A lysine stood out from one helix of Pseudomonas chorismate mutase, offering a binder both a charged tip and a hydrocarbon stem. Around it lay mostly small or aliphatic side chains, with the enzyme's last helix and tail nearby. Every structure and binding effect described here was computed, not measured.

Target: MSGDELGLLRNEIDSLDEEIIRILALRFVATSKVGAIKAAQSLDAVDPSREAAQAQRYAVLAAQYGVGTELVQKVFRAVIDEAVENHKAIRNSTPL

Starting minibinder, 63 residues: SKESELDRLFDELLEKAKTSSEEEFRRFYEEAVRNNPQHAKALKAFFMFLMNQRKKGIFKNFQ

Modelled complex:
């Protein structure tokens, strides 16, 4: 019985992990579309005022959902760094 | 909606990048630009990004 209970919880974790990855992929598609539009308009890859607003919003959402604020900031730091690298790559591949 | 025309083209390019050979993907891109010259710069930028993602193996097909 305890093995079945642990197995059910692990299945739930696996399902949540799948949802996180699926949503992350959707987010990268959206930010890459933004990157392509910015490259076509010769806009900078980094937008500091947007990034500051995002960090503030993530702190609010972390508090709202009861997730550690430092953890959420770490996660989105990695995600945003990758998105910015994608924007830079788009810009370097399309010298406009 | 009309404001989503470019977004729709991006989604079509993404789907081709995920499902087609490089030759089919490139031909689809060229036709998209030919038919939508007003979006040529944005389509080129997204196509080049998607080509780079393919070279990195992000869209690997499994058997």

That lysine, target K33, formed salt bridges with D7 and D11 on the binder's first helix, while binder L6, F10 and L14 covered the target from V29 to I37. From the binder's third helix, F46 lay against target S32, K33 and A36, K41 met target A40, and A45, M48 and F49 reached the target's C-terminal region.

## Variant 1: D7S/L14K/A45V

D7S/L14K/A45V was predicted to be very harmful, and the starting design remained the incumbent. The replacements removed an acid paired with target K33, put a charge where leucine had touched target V29, and enlarged an alanine facing target A36 and T94. No reliable complex emerged, so the new contacts were unknown.

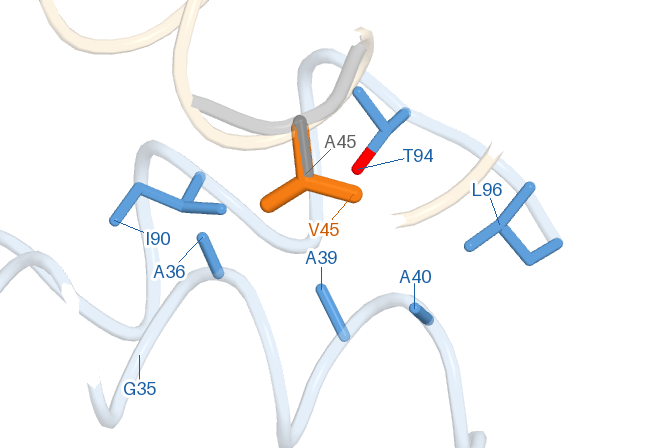
A45V overlaid on the earlier pose near target A36 and T94, with the old side chain gray, the new one orange and target residues blue. The close-ups each come from a single predicted structure, whose polar contacts are dashed; the text counts only contacts that most of the models share.

## Variant 2: L14F/K41R/F49A

With L14F/K41R/F49A, predicted affinity fell. Binder F14 still met target V29, and R41 added a hydrogen bond to the backbone of target A40. However, F49 had spanned target S32, N86 and I90, whereas alanine reached only I90. Losing the ring probably outweighed the new bond.

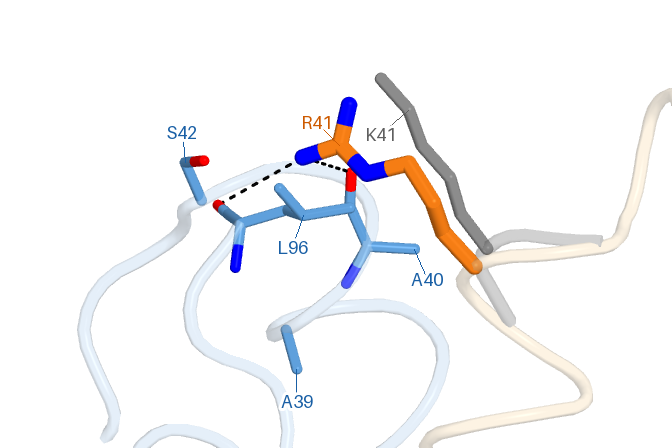
K41R beside target A39, A40, S42 and L96.

## Variant 3: F10L/K41M

F10L/K41M was far inferior by the score. Binder L10 retained target K33 and I37 but no longer reached A36, and binder D7 stopped resting against K33. M41 kept target A40 and added L96. Reduced coverage of the target helix was a plausible cause, although the lost charge at binder position 41 could also have mattered.

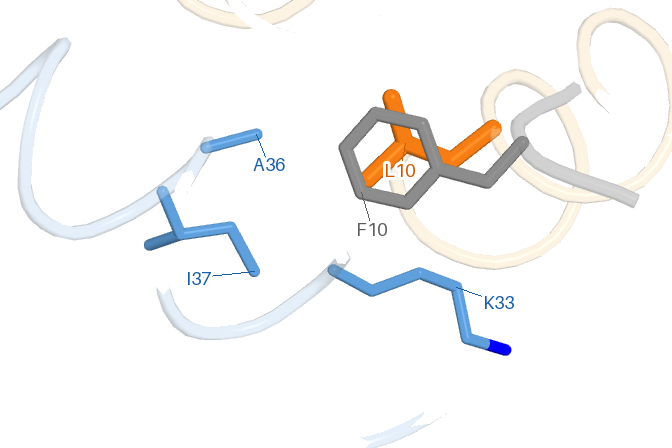
F10L against target K33, A36 and I37.

## Variant 4: A42L/A45M

A42L/A45M sharply lowered predicted affinity. On the binder's third helix, A42 had only grazed target A36 and A40, while A45 had rested on target A36 and T94. Longer side chains may have crowded this close approach, but the variant could not be placed with confidence.

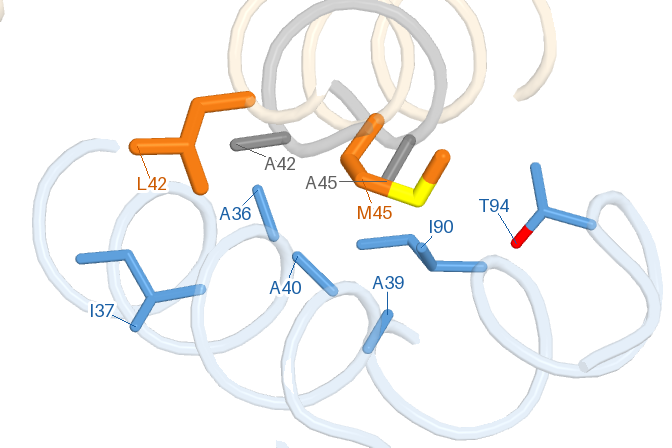
A42L/A45M near target A36, I37, A40 and T94.

## Variant 5: D7E/A42R/F46P

D7E/A42R/F46P was predicted to be severely harmful and gave no dependable binding geometry. Proline removed the ring covering target S32, K33 and A36 and, lacking an amide hydrogen, may have disrupted the third helix. Its effect could not be separated from those of the longer acid at binder position 7 and the bulky arginine at 42.

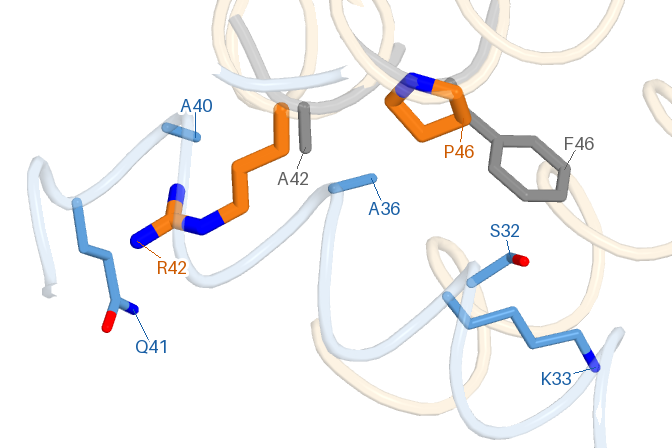
A42R/F46P overlaid on the earlier pose beside target S32, K33, A36 and A40.

## Variant 6: L14Y/A42M/F49L

For L14Y/A42M/F49L, predicted affinity dropped steeply. Binder Y14 kept target V29, M42 reached target I37 and Q41, and L49 lost target N86. New hydrogen bonds appeared elsewhere, but binder L6 lost target I37 and F10 lost target A36. The methionine may have intruded on the first helix's packing, a cost that exposed hydrogen bonds, competing with water, would struggle to repay.

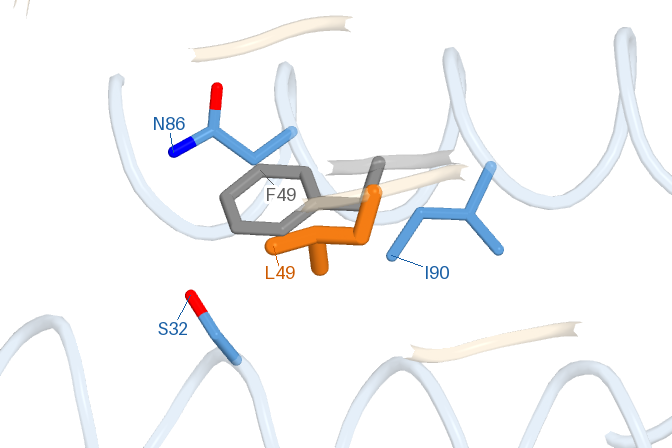
F49L among target S32, N86 and I90.

## Variant 7: A45Y/F49W

A45Y/F49W was superior by the score and became the incumbent. Where alanine had touched target A36 and T94, Y45 spread over A36, A39, A40 and I90. Binder W49 kept target S32 and I90, exchanged N86 for V29, and formed a hydrogen bond with S32, which a phenylalanine side chain cannot donate. Binder M48 and M51 also gained target P95 and L96, respectively. The target's alanines apparently left room for a broad ring, though neither replacement was tested alone.

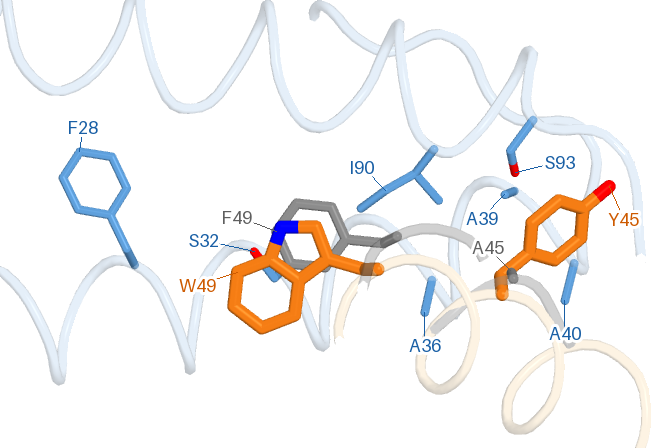
A45Y/F49W with target F28, S32, A36, A39, A40 and I90.

## Variant 8: D7E/D11G/F47Y

Made on the new incumbent, D7E/D11G/F47Y was predicted to be strongly harmful. Both salt bridges to target K33 disappeared, even though E7 retained its charge. Binder F47 had merely brushed target L96, Y47 made no lasting contact, and packing along the target's tail shifted. Losing the charge pairs seemed the likeliest cause, and glycine may also have loosened the first helix.

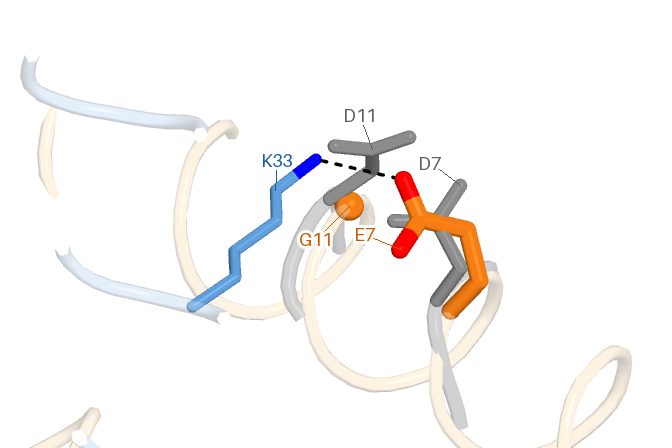
D7E/D11G opposite target K33.

## Variant 9: E22L/M48K/N52M

With E22L/M48K/N52M, predicted affinity rose, and all three replacements joined the incumbent. Binder M48 had lain along target S93, T94 and P95. Lysine instead hydrogen-bonded to the backbone of target I90 and N92 while leaning on I90 and L96, a fitting arrangement because helix ends expose carbonyl oxygens. Binder M52 reached target A89, where asparagine had made no stable contact, and W49 gained target F28 and N86. Binder position 22 stayed off the interface, so the gain probably arose on the third helix.

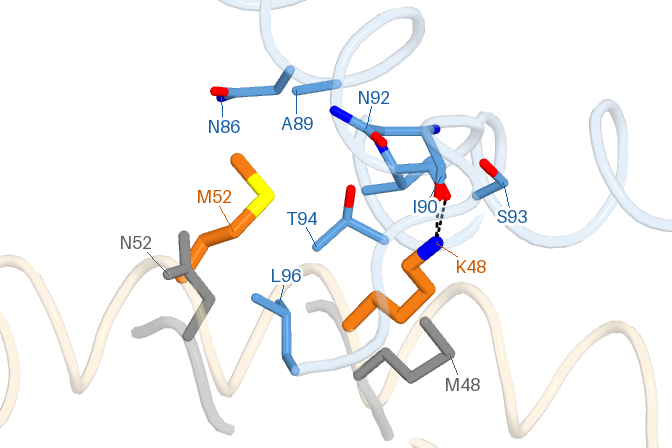
M48K/N52M near target A89, I90, N92 and L96.

## Variant 10: K2E/K18M/E23A

K2E/K18M/E23A was predicted to be harmless, but brought no advantage and was not kept. None of these binder positions engaged the target steadily before or after, which probably explained their tolerance of altered charge.

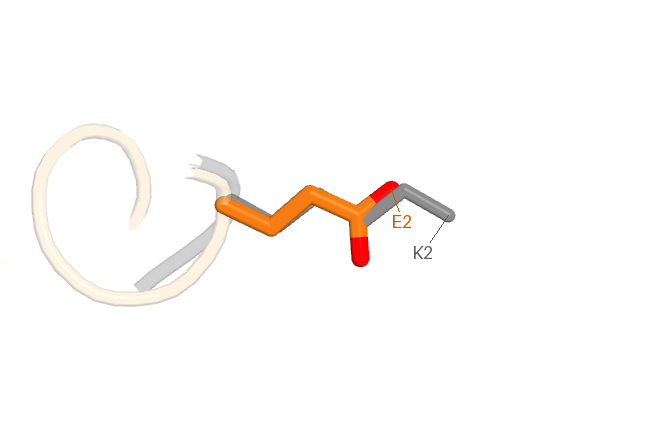
K2E, with no target residue close enough to draw.

## Variant 11: D7Q/F10I

D7Q/F10I was greatly inferior to the incumbent by the score. Glutamine removed a charge paired with target K33, and isoleucine replaced the ring lying on target K33 and I37. Although no trustworthy complex was obtained, the result echoed the variant containing F10L, suggesting that an aliphatic side chain was a poor substitute here.

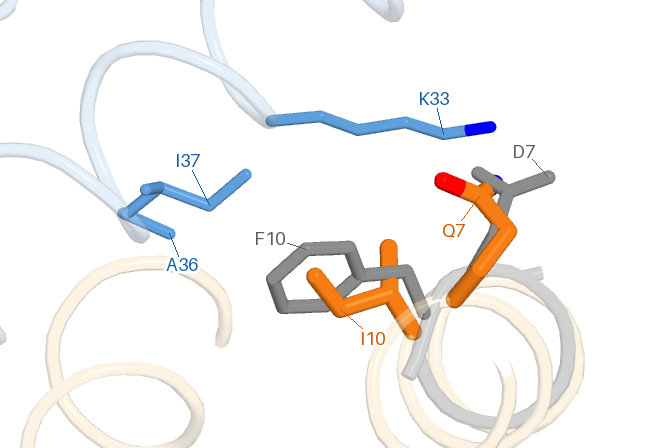
D7Q/F10I beside target K33, A36 and I37.

## Variant 12: Y45H/F46W

Y45H/F46W caused a large fall in predicted affinity. Both new rings touched the same target residues as their predecessors, but binder K48 lost its bond to target N92, and W49 lost target F28. These modest changes did not fully explain the fall; ring size and polarity may have mattered.

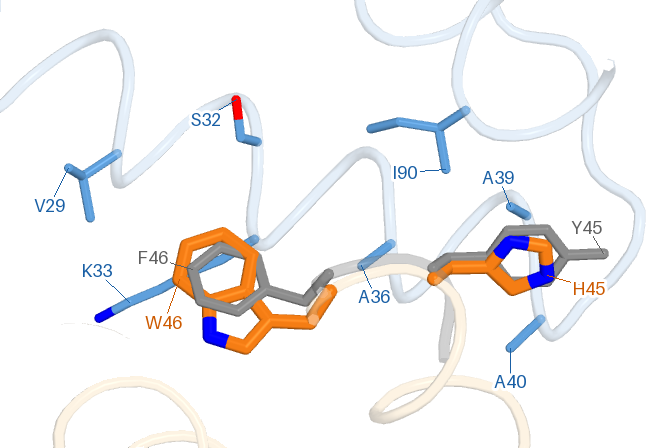
Y45H/F46W against target S32, K33, A36, A39, A40 and I90.

## Variant 13: D7N/E30R

D7N/E30R left predicted affinity essentially unchanged, and the incumbent stayed. Binder N7 replaced the salt bridge to target K33 with a hydrogen bond, R30 lay off the interface, and F47 took over from M51 against target L96. A neutral partner of aspartate's length apparently sufficed while binder D11 still supplied a charge.

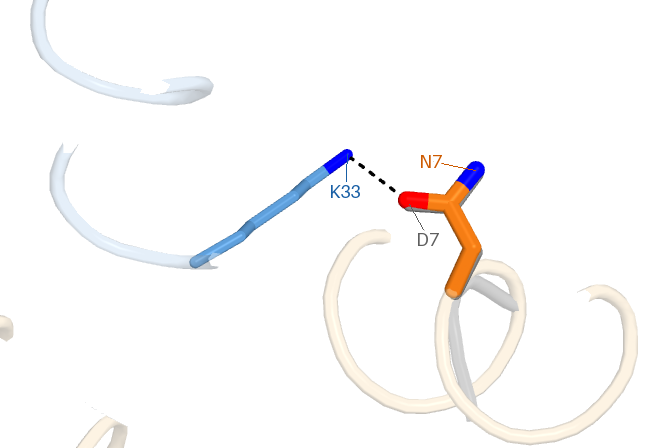
D7N next to target K33.

## Variant 14: F28A/N35E

F28A/N35E, on the binder's second helix, was level with the incumbent by the score and was not carried forward. Neither position had a persistent target contact in either design, consistent with their lying outside the binding face.

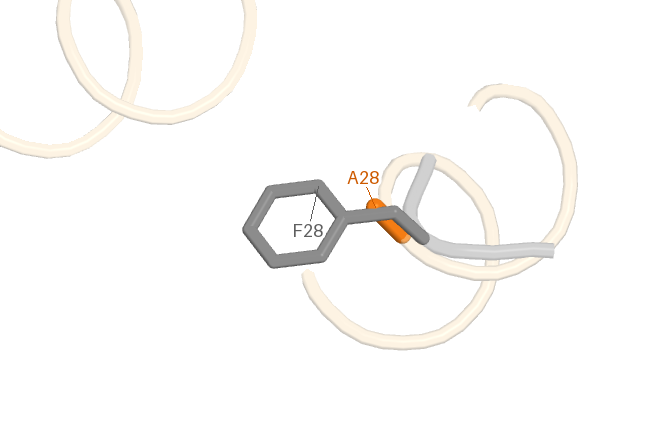
Binder F28A, with no target residue near enough to show.

## Variant 15: L6Y/L14F

L6Y/L14F was predicted to be highly harmful. The rings preserved the leucines' contacts with target I37 and V29, yet on the third helix, binder K48 lost its backbone hydrogen bonds and its packing against target I90. Extra bulk on the first helix may have shifted the binder enough to disturb this distant attachment.

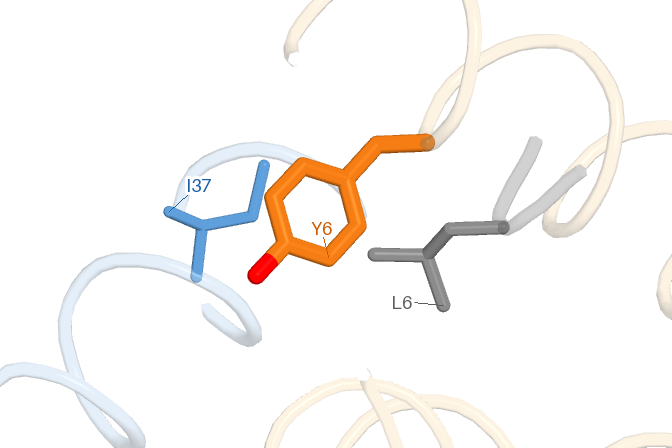
L6Y against target I37.

## Variant 16: A42S/K48Y

A42S/K48Y was inferior by the score. Binder S42, like alanine, only skimmed the target. Y48 settled on target T94 and P95, giving up lysine's bonds to I90 and N92, while binder W49 and M51 lost packing. New backbone hydrogen bonds from binder K41 and K44 apparently did not compensate.

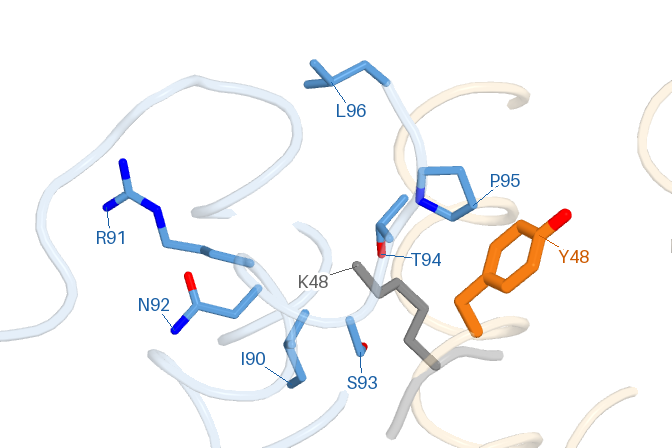
K48Y alongside target residues I90 through L96.

## What the predictions favored

The best design was variant 9, which carried E22L/A45Y/M48K/F49W/N52M and was far superior to the start by the score. Its confidently modelled interface also included a hydrogen bond from binder R26 to the backbone of target L96.

Final sequence: SKESELDRLFDELLEKAKTSSLEEFRRFYEEAVRNNPQHAKALKYFFKWLMMQRKKGIFKNFQ

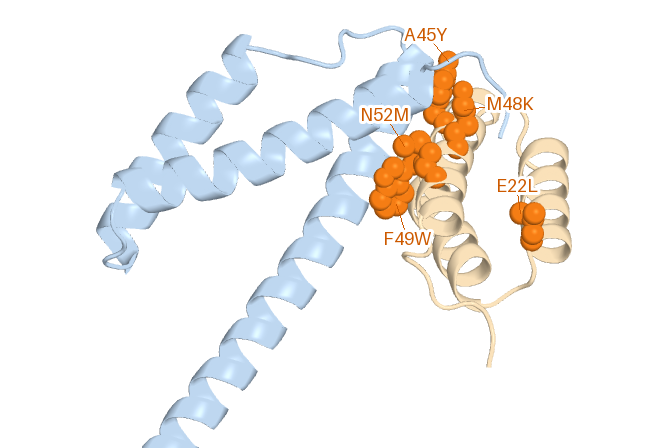
The final complex, with the target pale blue, the binder pale orange and side chains that differ from the start as orange spheres.

The predictions favored a binder that met target K33 with aspartate at position 11, aspartate or asparagine at 7, and phenylalanines at 10 and 46 along the lysine's stem. They also favored binder Y45 over the target's alanine patch, W49 between the target helices with a bond to S32, K48 at the backbone of target I90 and N92, and M52 against target A89.

Binder positions 6 and 14 fared best as leucine, and 42 as alanine. The changes to avoid were losing both partners of target K33, shrinking the rings at binder positions 10, 45 or 49, and putting proline or tryptophan at 46. Because replacements always came in groups, each of these preferences remained an inference.